# Mutating a nanobody against an anti-sigma-factor antagonist

The nanobody covers a surface of helices and adjoining loops, with hydrophobic and charged side chains, on the anti-sigma-factor antagonist of *Conexibacter woesei*. All complexes here are modeled, and all binding outcomes are predicted rather than measured.

Target: MRADHGYHLFSADVRLGTGGHVVTLAGELDLAGVTALDTCIARLSPRADELVLDFGELRFIDANGLHAIASAAGRVAAGGGSLTISSPRPACRRLLDLVGFDRIVAVRP

Starting binder: QVQLQESGGGLVQAGGSLRLSCAASGTSFNGFPMGWYRQAPGKERELVASILIGGLTNYADSVKGRFTISRDNAKNTVYLQMNSLKPEDTAVYYCAVIVLSRGRIDNVRRYWGQGTQVTVSS

A model of the two together, with the target as the first chain:
């Protein structure tokens, strides 16, 4: 296990869901976590029609994190799949609502 | 202290164009989401357009194809180009910036400008 502060602050954990893969995001998603997120999604998107990002353990996201998710959603859609956000915590939900992010990436409870 | 100053509103005929500007001062806003909202008489304030880092934009369905949001990070300024204006676009337009701070339970704050009136006559 590497003692990287970025690893401890942000993580992505994959599980198989009903319609495809679910990625549980944990910690804080900012510029330091973007590469890990992109790598995870790039590995999964060829094999999944639906990819769900579960925000239930995500404590913080900034504009860099939002941009990375929107860009990943575009790439997944170009490959014929879909990317959806689920279960954002109240603070994150407020941010998503304030910027109208649900008009860019699907968001569900 | 964050301050936002809108300009560019006014009276215009239907089919016409206006360009709104919002200059932000205080601290640097590079990386923070910015947007335009509007409030028509008797209605709730609604998001019209937002812009994120890297130029990712988002629009209300009612303005897609007619309005364009852009920003100049060097000038701390966001713009809204409004074309093909309709009487339904009549509202006070507000600029907003969303400031993110790490480690706080209330880590998202929205700051408003004072608003600029846009009136579209038929």
């Amino acid at each position: 296990m590497r003692a990287d502060h970025g690893y401890h602050l942000f993580s992505a954990d994959v599980r198989l869901g009903t319609g495809g893969h679910v990625v549980t995001l944990a910690g804080e998603l900012d510029l330091a976590g973007v590469t890990a997120l992109d790598t995870c999604i790039a590995r999964l998107s060829p094999r999944a029609d639906e990819l769900v990002l579960d925000f239930g353990e995500l404590r913080f996201i900034d504009a860099n994190g939002l941009h990375a998710i929107a860009s990943a959603a575009g790439r997944v859609a170009a490959g014929g799949g879909s990317l959806t956000i689920s279960s954002p915590r109240p603070a994150c939900r407020r941010l998503l609502d304030l910027v109208g992010f649900d008009r860019i990436v699907a968001v569900r409870p | 202290q964050v301050q936002l100053q809108e300009s560019g509103g006014g009276l215009v005929q239907a089919g016409g164009s206006l360009r709104l500007s919002c200059a932000a001062s205080g601290t640097s806003f590079n990386g923070f989401p910015m947007g335009w909202y509007r409030q028509a008489p008797g209605k709730e304030r609604e998001l019209v357009a937002s812009i994120l880092i890297g130029g990712l934009t988002n629009y209300a369905d009612s303005v897609k194809g007619r309005f364009t949001i852009s920003r100049d990070n060097a000038k701390n300024t966001v713009y809204l180009q409004m074309n093909s204006l309709k009487p339904e676009d009549t509202a006070v337009y507000y600029c907003a910036v969303i400031v993110l701070s790490r480690g706080r339970i209330d880590n998202v704050r929205r700051y408003w400008g004072q608003g600029t009136q846009v009136t579209v006559s038929s």

Numbering is sequential along each chain, with no antibody scheme. Each candidate mutates the template, the best binder so far.

## Alanine in place of Thr57

Q: True or false: this CDR2 mutation would boost affinity.

A: True, predicted affinity rises. Either residue only grazes target Ile104, but binder Leu52 gains contact with target Ala63 and Leu66, and binder Leu56 with target His67. The benefit may come from the loop settling differently. Ala57 joins the template.

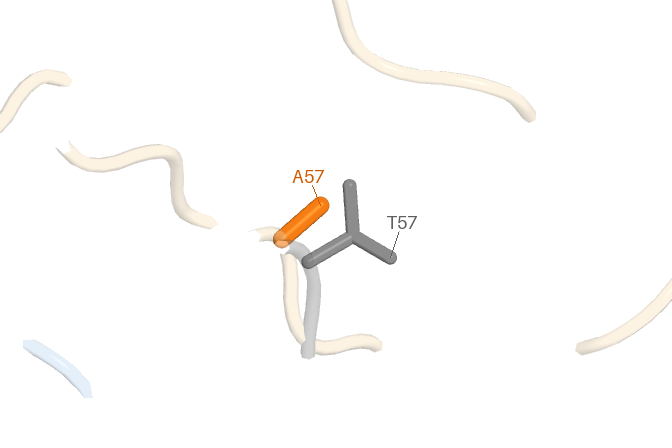
Alanine (orange) in place of Thr57 (gray), with no target residue (blue in other close-ups) near enough to draw. These views use one predicted model apiece and draw its polar contacts as dashes; the text follows the consensus of the predictions, so the two can differ.

## Histidine in place of Pro33, methionine in place of Leu56, isoleucine in place of Ser101

Q: What's the binding outcome of these mutations, one per CDR?

A: A large predicted reduction. In the template, Pro33 meets target Ala63 and Val99, Leu56 meets target His67 and Ile104, and Ser101 brushes target Phe60. The candidate cannot be placed reliably, and no single mutation can be blamed. The template stands.

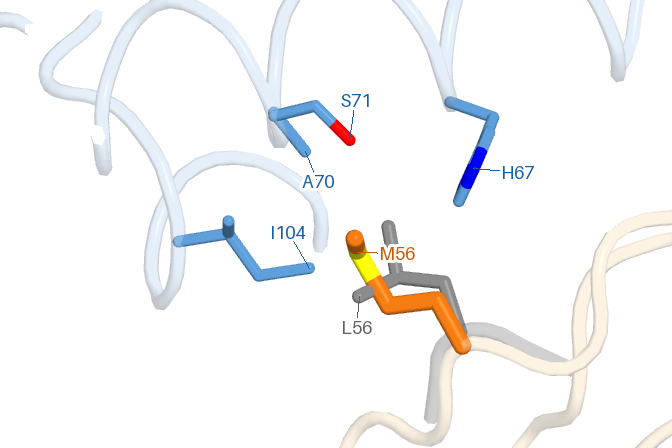
Methionine in place of Leu56, with target His67, Ala70, Ser71 and Ile104.

## Isoleucine in place of Asn58

Q: True or false: relative to the template, this CDR2 mutation would favor binding.

A: True, by a large predicted margin. Asn58 hydrogen-bonds to the backbone of target Val99 and touches target Ile104. Isoleucine gives up that bond but lies against target Val99, Gly100, Phe101, Arg103 and Ile104. Broader nonpolar packing probably outweighs the loss. Ile58 is kept.

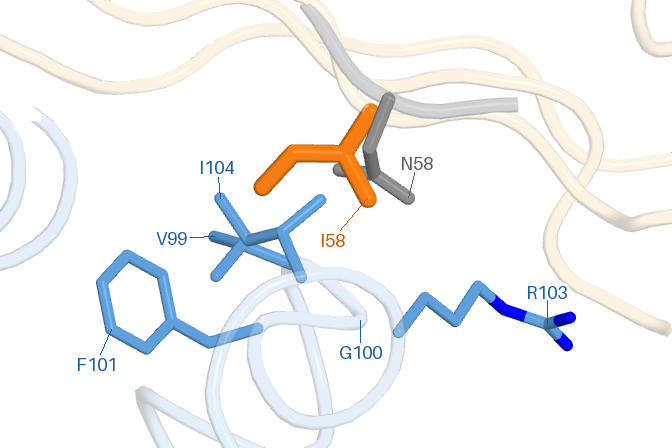
Isoleucine in place of Asn58, with target Val99, Gly100, Phe101, Arg103 and Ile104.

## Phenylalanine in place of Ile98

Q: Hypothetically, would this CDR3 mutation make binding worse or better?

A: Worse, as modeled. The ring retains target Leu98 and reaches Val99, and binder Asp106 gains a salt bridge to target Arg94, but binder Val108 loses target Ala91. Extra bulk may displace the loop. Ile98 stays.

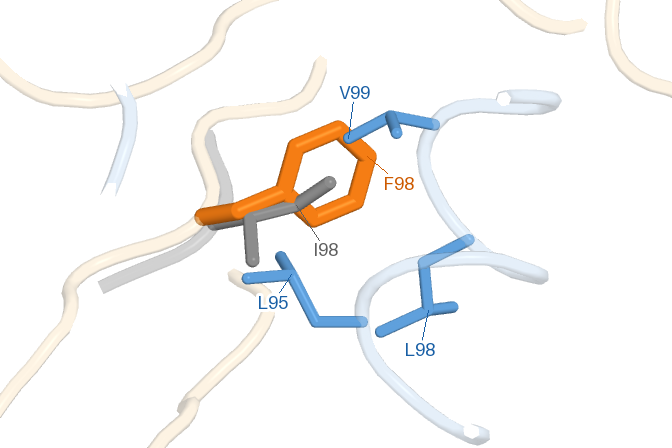
Phenylalanine in place of Ile98, with target Leu95, Leu98 and Val99.

## Phenylalanine in place of Leu56, valine in place of Ile98, isoleucine in place of Leu100

Q: True or false: together these would boost affinity.

A: False; predicted affinity stays about level. In CDR2, Phe56 trades target His67 for Ser71. In CDR3, Val98 retains target Leu98 and Ile100 adds target Ala63. Elsewhere, binder Ile53 gains packing while binder Pro33, Ile58 and Val108 lose some, so effects may cancel. None is kept.

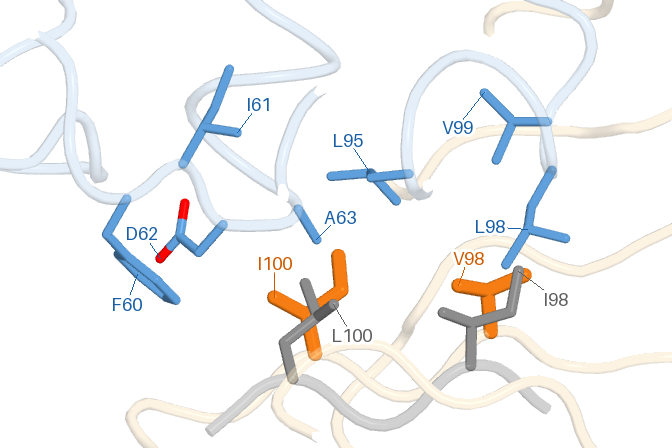
Isoleucine in place of Leu100 and valine in place of Ile98, with target Phe60, Ala63, Leu95 and Leu98.

## Isoleucine in place of Leu56

Q: What's the binding outcome of this CDR2 mutation?

A: No meaningful predicted shift. Isoleucine holds target His67 and Ala70 while exchanging Ile104 for Ser71, suggesting that this patch accepts differently shaped hydrophobic side chains. The template is unchanged.

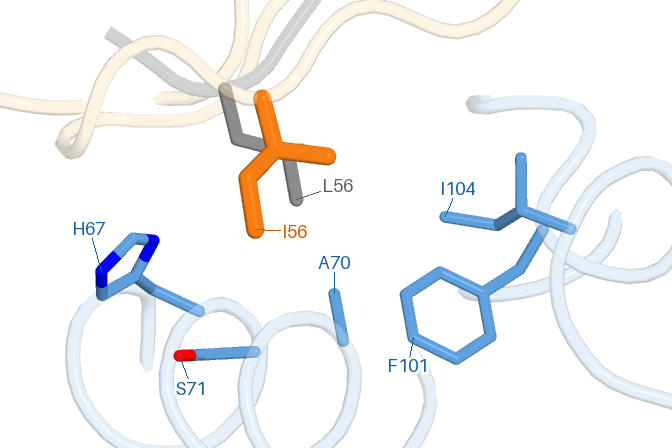
Isoleucine in place of Leu56, with target His67, Ala70, Ser71 and Ile104.

## Tryptophan in place of Gly31

Q: True or false: relative to the template, this CDR1 mutation would favor binding.

A: False; it is predicted to disfavor binding. Glycine skims target Ala63, and the much larger tryptophan merely skims target Ala63 and Asn64. The loop may lose glycine's backbone freedom for little return. Gly31 stays.

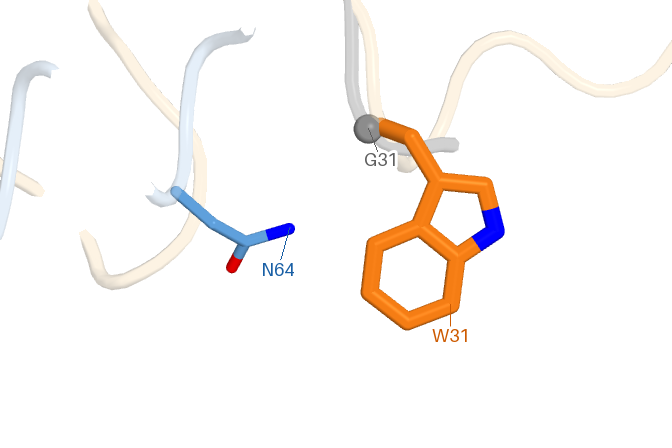
Tryptophan in place of Gly31, with target Asn64.

## Leucine in place of Ile53

Q: Would this CDR2 mutation make binding worse or better?

A: Neither, by prediction. Isoleucine rests against target Ala63, whereas leucine makes only glancing contact with target Ala63, Asn64 and His67. Close packing here seems to matter little. The template stands.

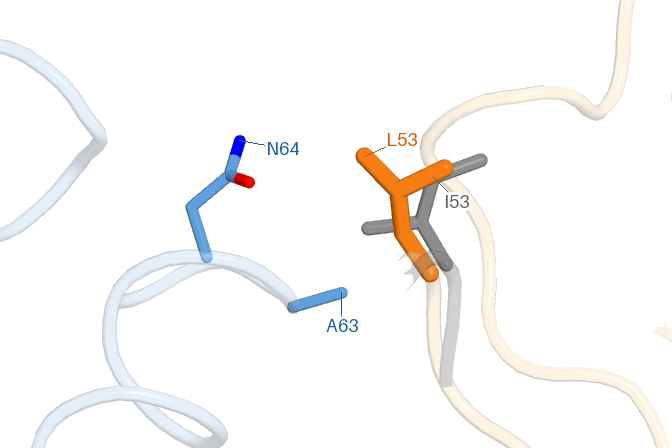
Leucine in place of Ile53, with target Ala63 and Asn64.

## Phenylalanine in place of Leu52

Q: True or false: this CDR2 mutation would boost affinity.

A: False; predicted affinity falls sharply. Phenylalanine retains target Ala63 and Leu66 and reaches target Val99, which binder Ile58 loses. The ring may crowd a snug site, and new salt bridges elsewhere do not compensate. Leu52 stays.

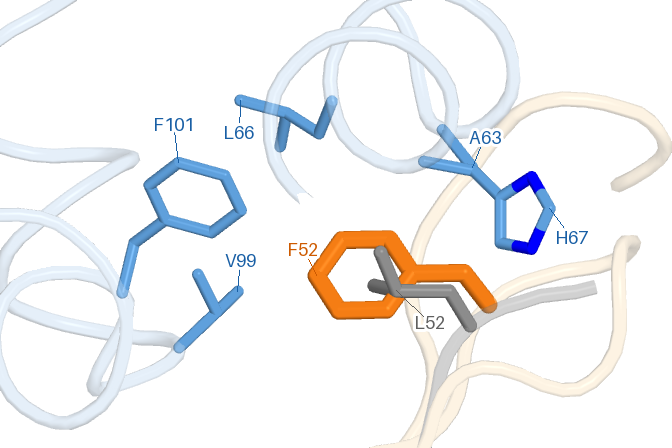
Phenylalanine in place of Leu52, with target Ala63, Leu66 and Val99.

## Glutamate in place of Arg110

Q: What's the binding outcome of this CDR3 charge reversal?

A: A predicted improvement. Both side chains lie against target Leu98, and binder Leu52 gains target Val99. A negative charge plausibly suits nearby target Arg94 better, although this model shows no salt bridge between them. Glu110 joins the template.

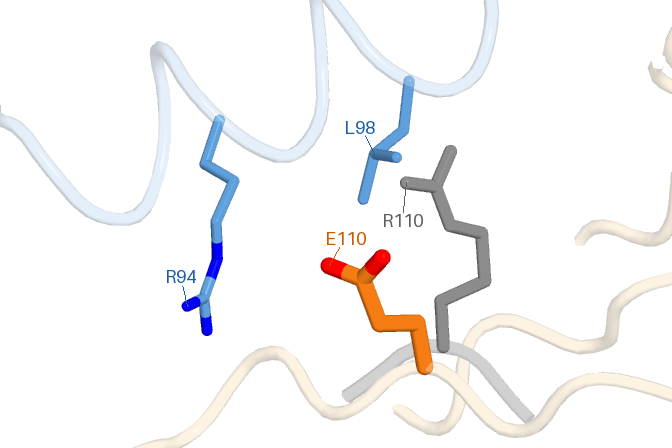
Glutamate in place of Arg110, with target Arg94 and Leu98.

## Valine in place of Ile58

Q: True or false: relative to the template, this CDR2 mutation would favor binding.

A: False; predicted binding weakens. Valine, a carbon shorter, retains target Gly100, Arg103 and Ile104 but misses Phe101. Isoleucine's reach appears to matter, since a new salt bridge from binder Glu110 to target Arg94 does not rescue the candidate. Ile58 stays.

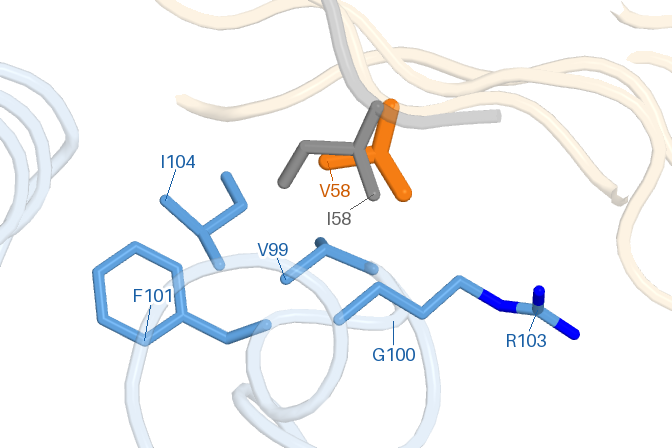
Valine in place of Ile58, with target Gly100, Phe101, Arg103 and Ile104.

## Lysine in place of Ser50

Q: Hypothetically, would this CDR2 mutation make binding worse or better?

A: Far worse, by prediction. Serine tucks against target Val99 and hydrogen-bonds to its backbone. Long, charged lysine probably cannot fit there, though no trustworthy complex emerges to confirm this. Ser50 stays.

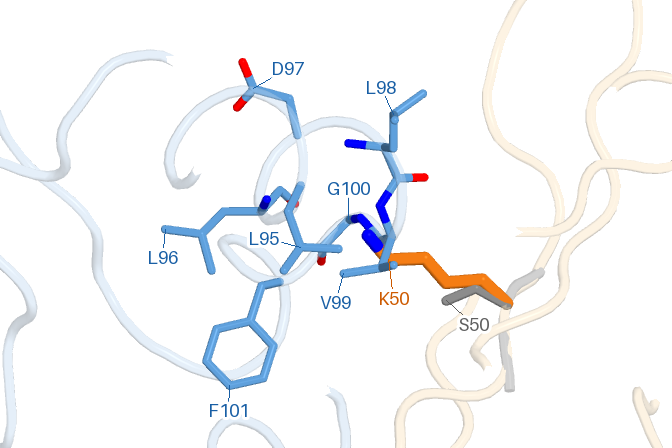
Lysine in place of Ser50, laid onto the template's pose, with target Leu95 through Phe101.

## Threonine in place of Ser28

Q: True or false: this CDR1 mutation would boost affinity.

A: False; computed affinity stays about level. Neither residue consistently touches the target. Binder Glu110 pairs with target Arg94 in this model, without evident benefit. Ser28 stays.

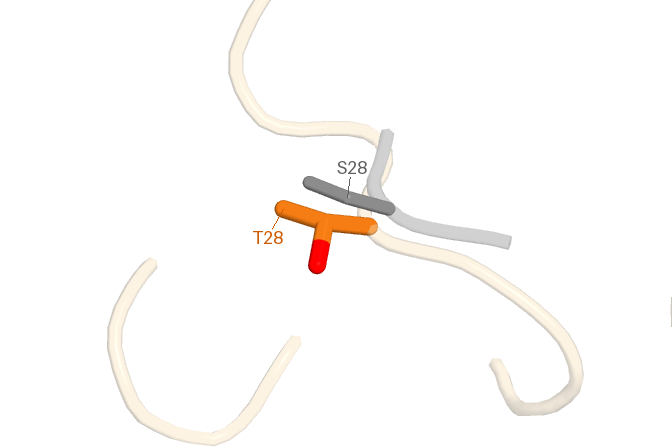
Threonine in place of Ser28, with no target residue near enough to draw.

## Proline in place of Ile53, serine in place of Gly54, phenylalanine in place of Leu56

Q: What's the binding outcome of these CDR2 mutations?

A: A predicted improvement. Pro53 retains target Ala63 but loses Asn64. Ser54 hydrogen-bonds to target His67, where glycine has no lasting contact. Phe56 covers target His67, Ala70 and Ile104, whereas leucine in this template meets only His67. Proline may also stiffen the loop, but the contributions cannot be separated. All three join the template.

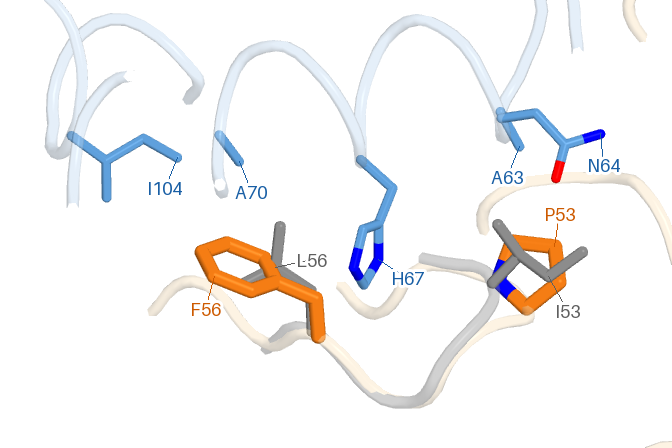
Phenylalanine in place of Leu56 and proline in place of Ile53, with target Ala63, His67, Ala70 and Ile104.

## Isoleucine in place of Leu100

Q: True or false: relative to the template, this CDR3 mutation would favor binding.

A: False; predicted binding is essentially unaffected. Both isomers contact target Phe60, Asp62 and Leu95. Binder Asn107 loses its hydrogen bond to the backbone of target Arg59, at no apparent cost. Leu100 stays.

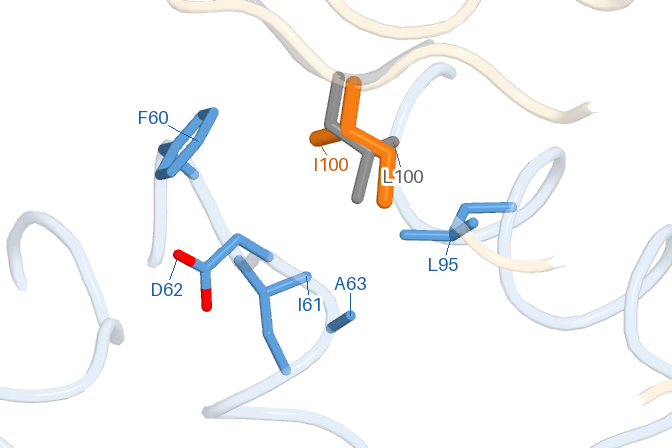
Isoleucine in place of Leu100, with target Phe60, Asp62 and Leu95.

## Glutamate in place of Asp106

Q: Would this CDR3 mutation make binding worse or better?

A: Neither, as modeled. Aspartate has no stable contact in this template, and the longer glutamate only grazes target Arg94, probably too loosely to help. Binder Asn107 again loses its bond to target Arg59. Asp106 stays.

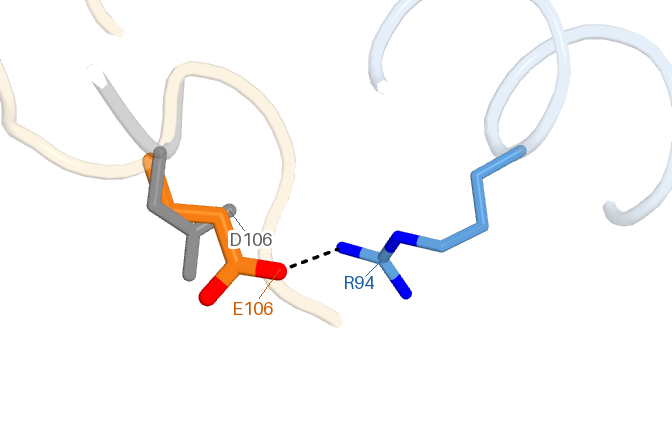
Glutamate in place of Asp106, with target Arg94.

## The resulting binder

The best design carries Pro53, Ser54, Phe56, Ala57, Ile58 and Glu110. It is predicted to bind far better than the starting nanobody, with a confidently modeled interface.

Final binder: QVQLQESGGGLVQAGGSLRLSCAASGTSFNGFPMGWYRQAPGKERELVASILPSGFAIYADSVKGRFTISRDNAKNTVYLQMNSLKPEDTAVYYCAVIVLSRGRIDNVREYWGQGTQVTVSS

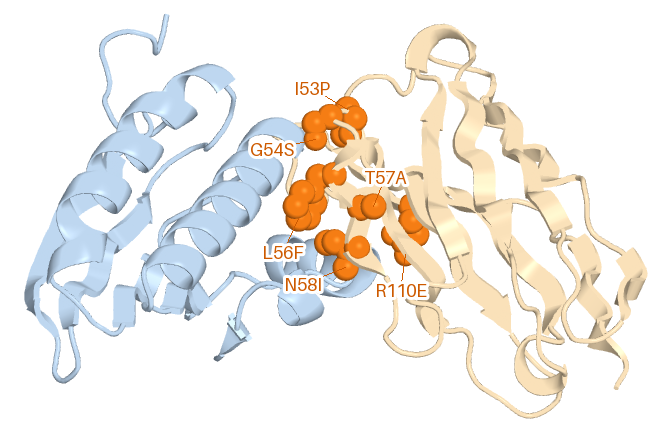
The final complex, with the target pale blue, the binder pale orange and mutated side chains as orange spheres.

## What this target wants

The predictions favor a closely fitted, largely hydrophobic CDR2: leucine at 52 against target Leu66, and isoleucine at 58 reaching target Phe101. They also favor Pro53, Ser54 and Phe56 as a set, around target Ala63 and His67. Small binder Ser50 and framework Tyr37 supply hydrogen bonds to the target backbone at Val99 and Leu98, respectively.

In CDR3, the models favor aliphatic side chains at 98 and 100, against target Leu98, Phe60 and Leu95, and glutamate at 110, facing target Arg94. Binder Arg102 pairs with target Glu28 and Asp30, though no mutation tests it.

The predictions argue against aromatic bulk at binder positions 31, 52 and 98, a shorter or polar residue at 58, and a long, charged one at 50.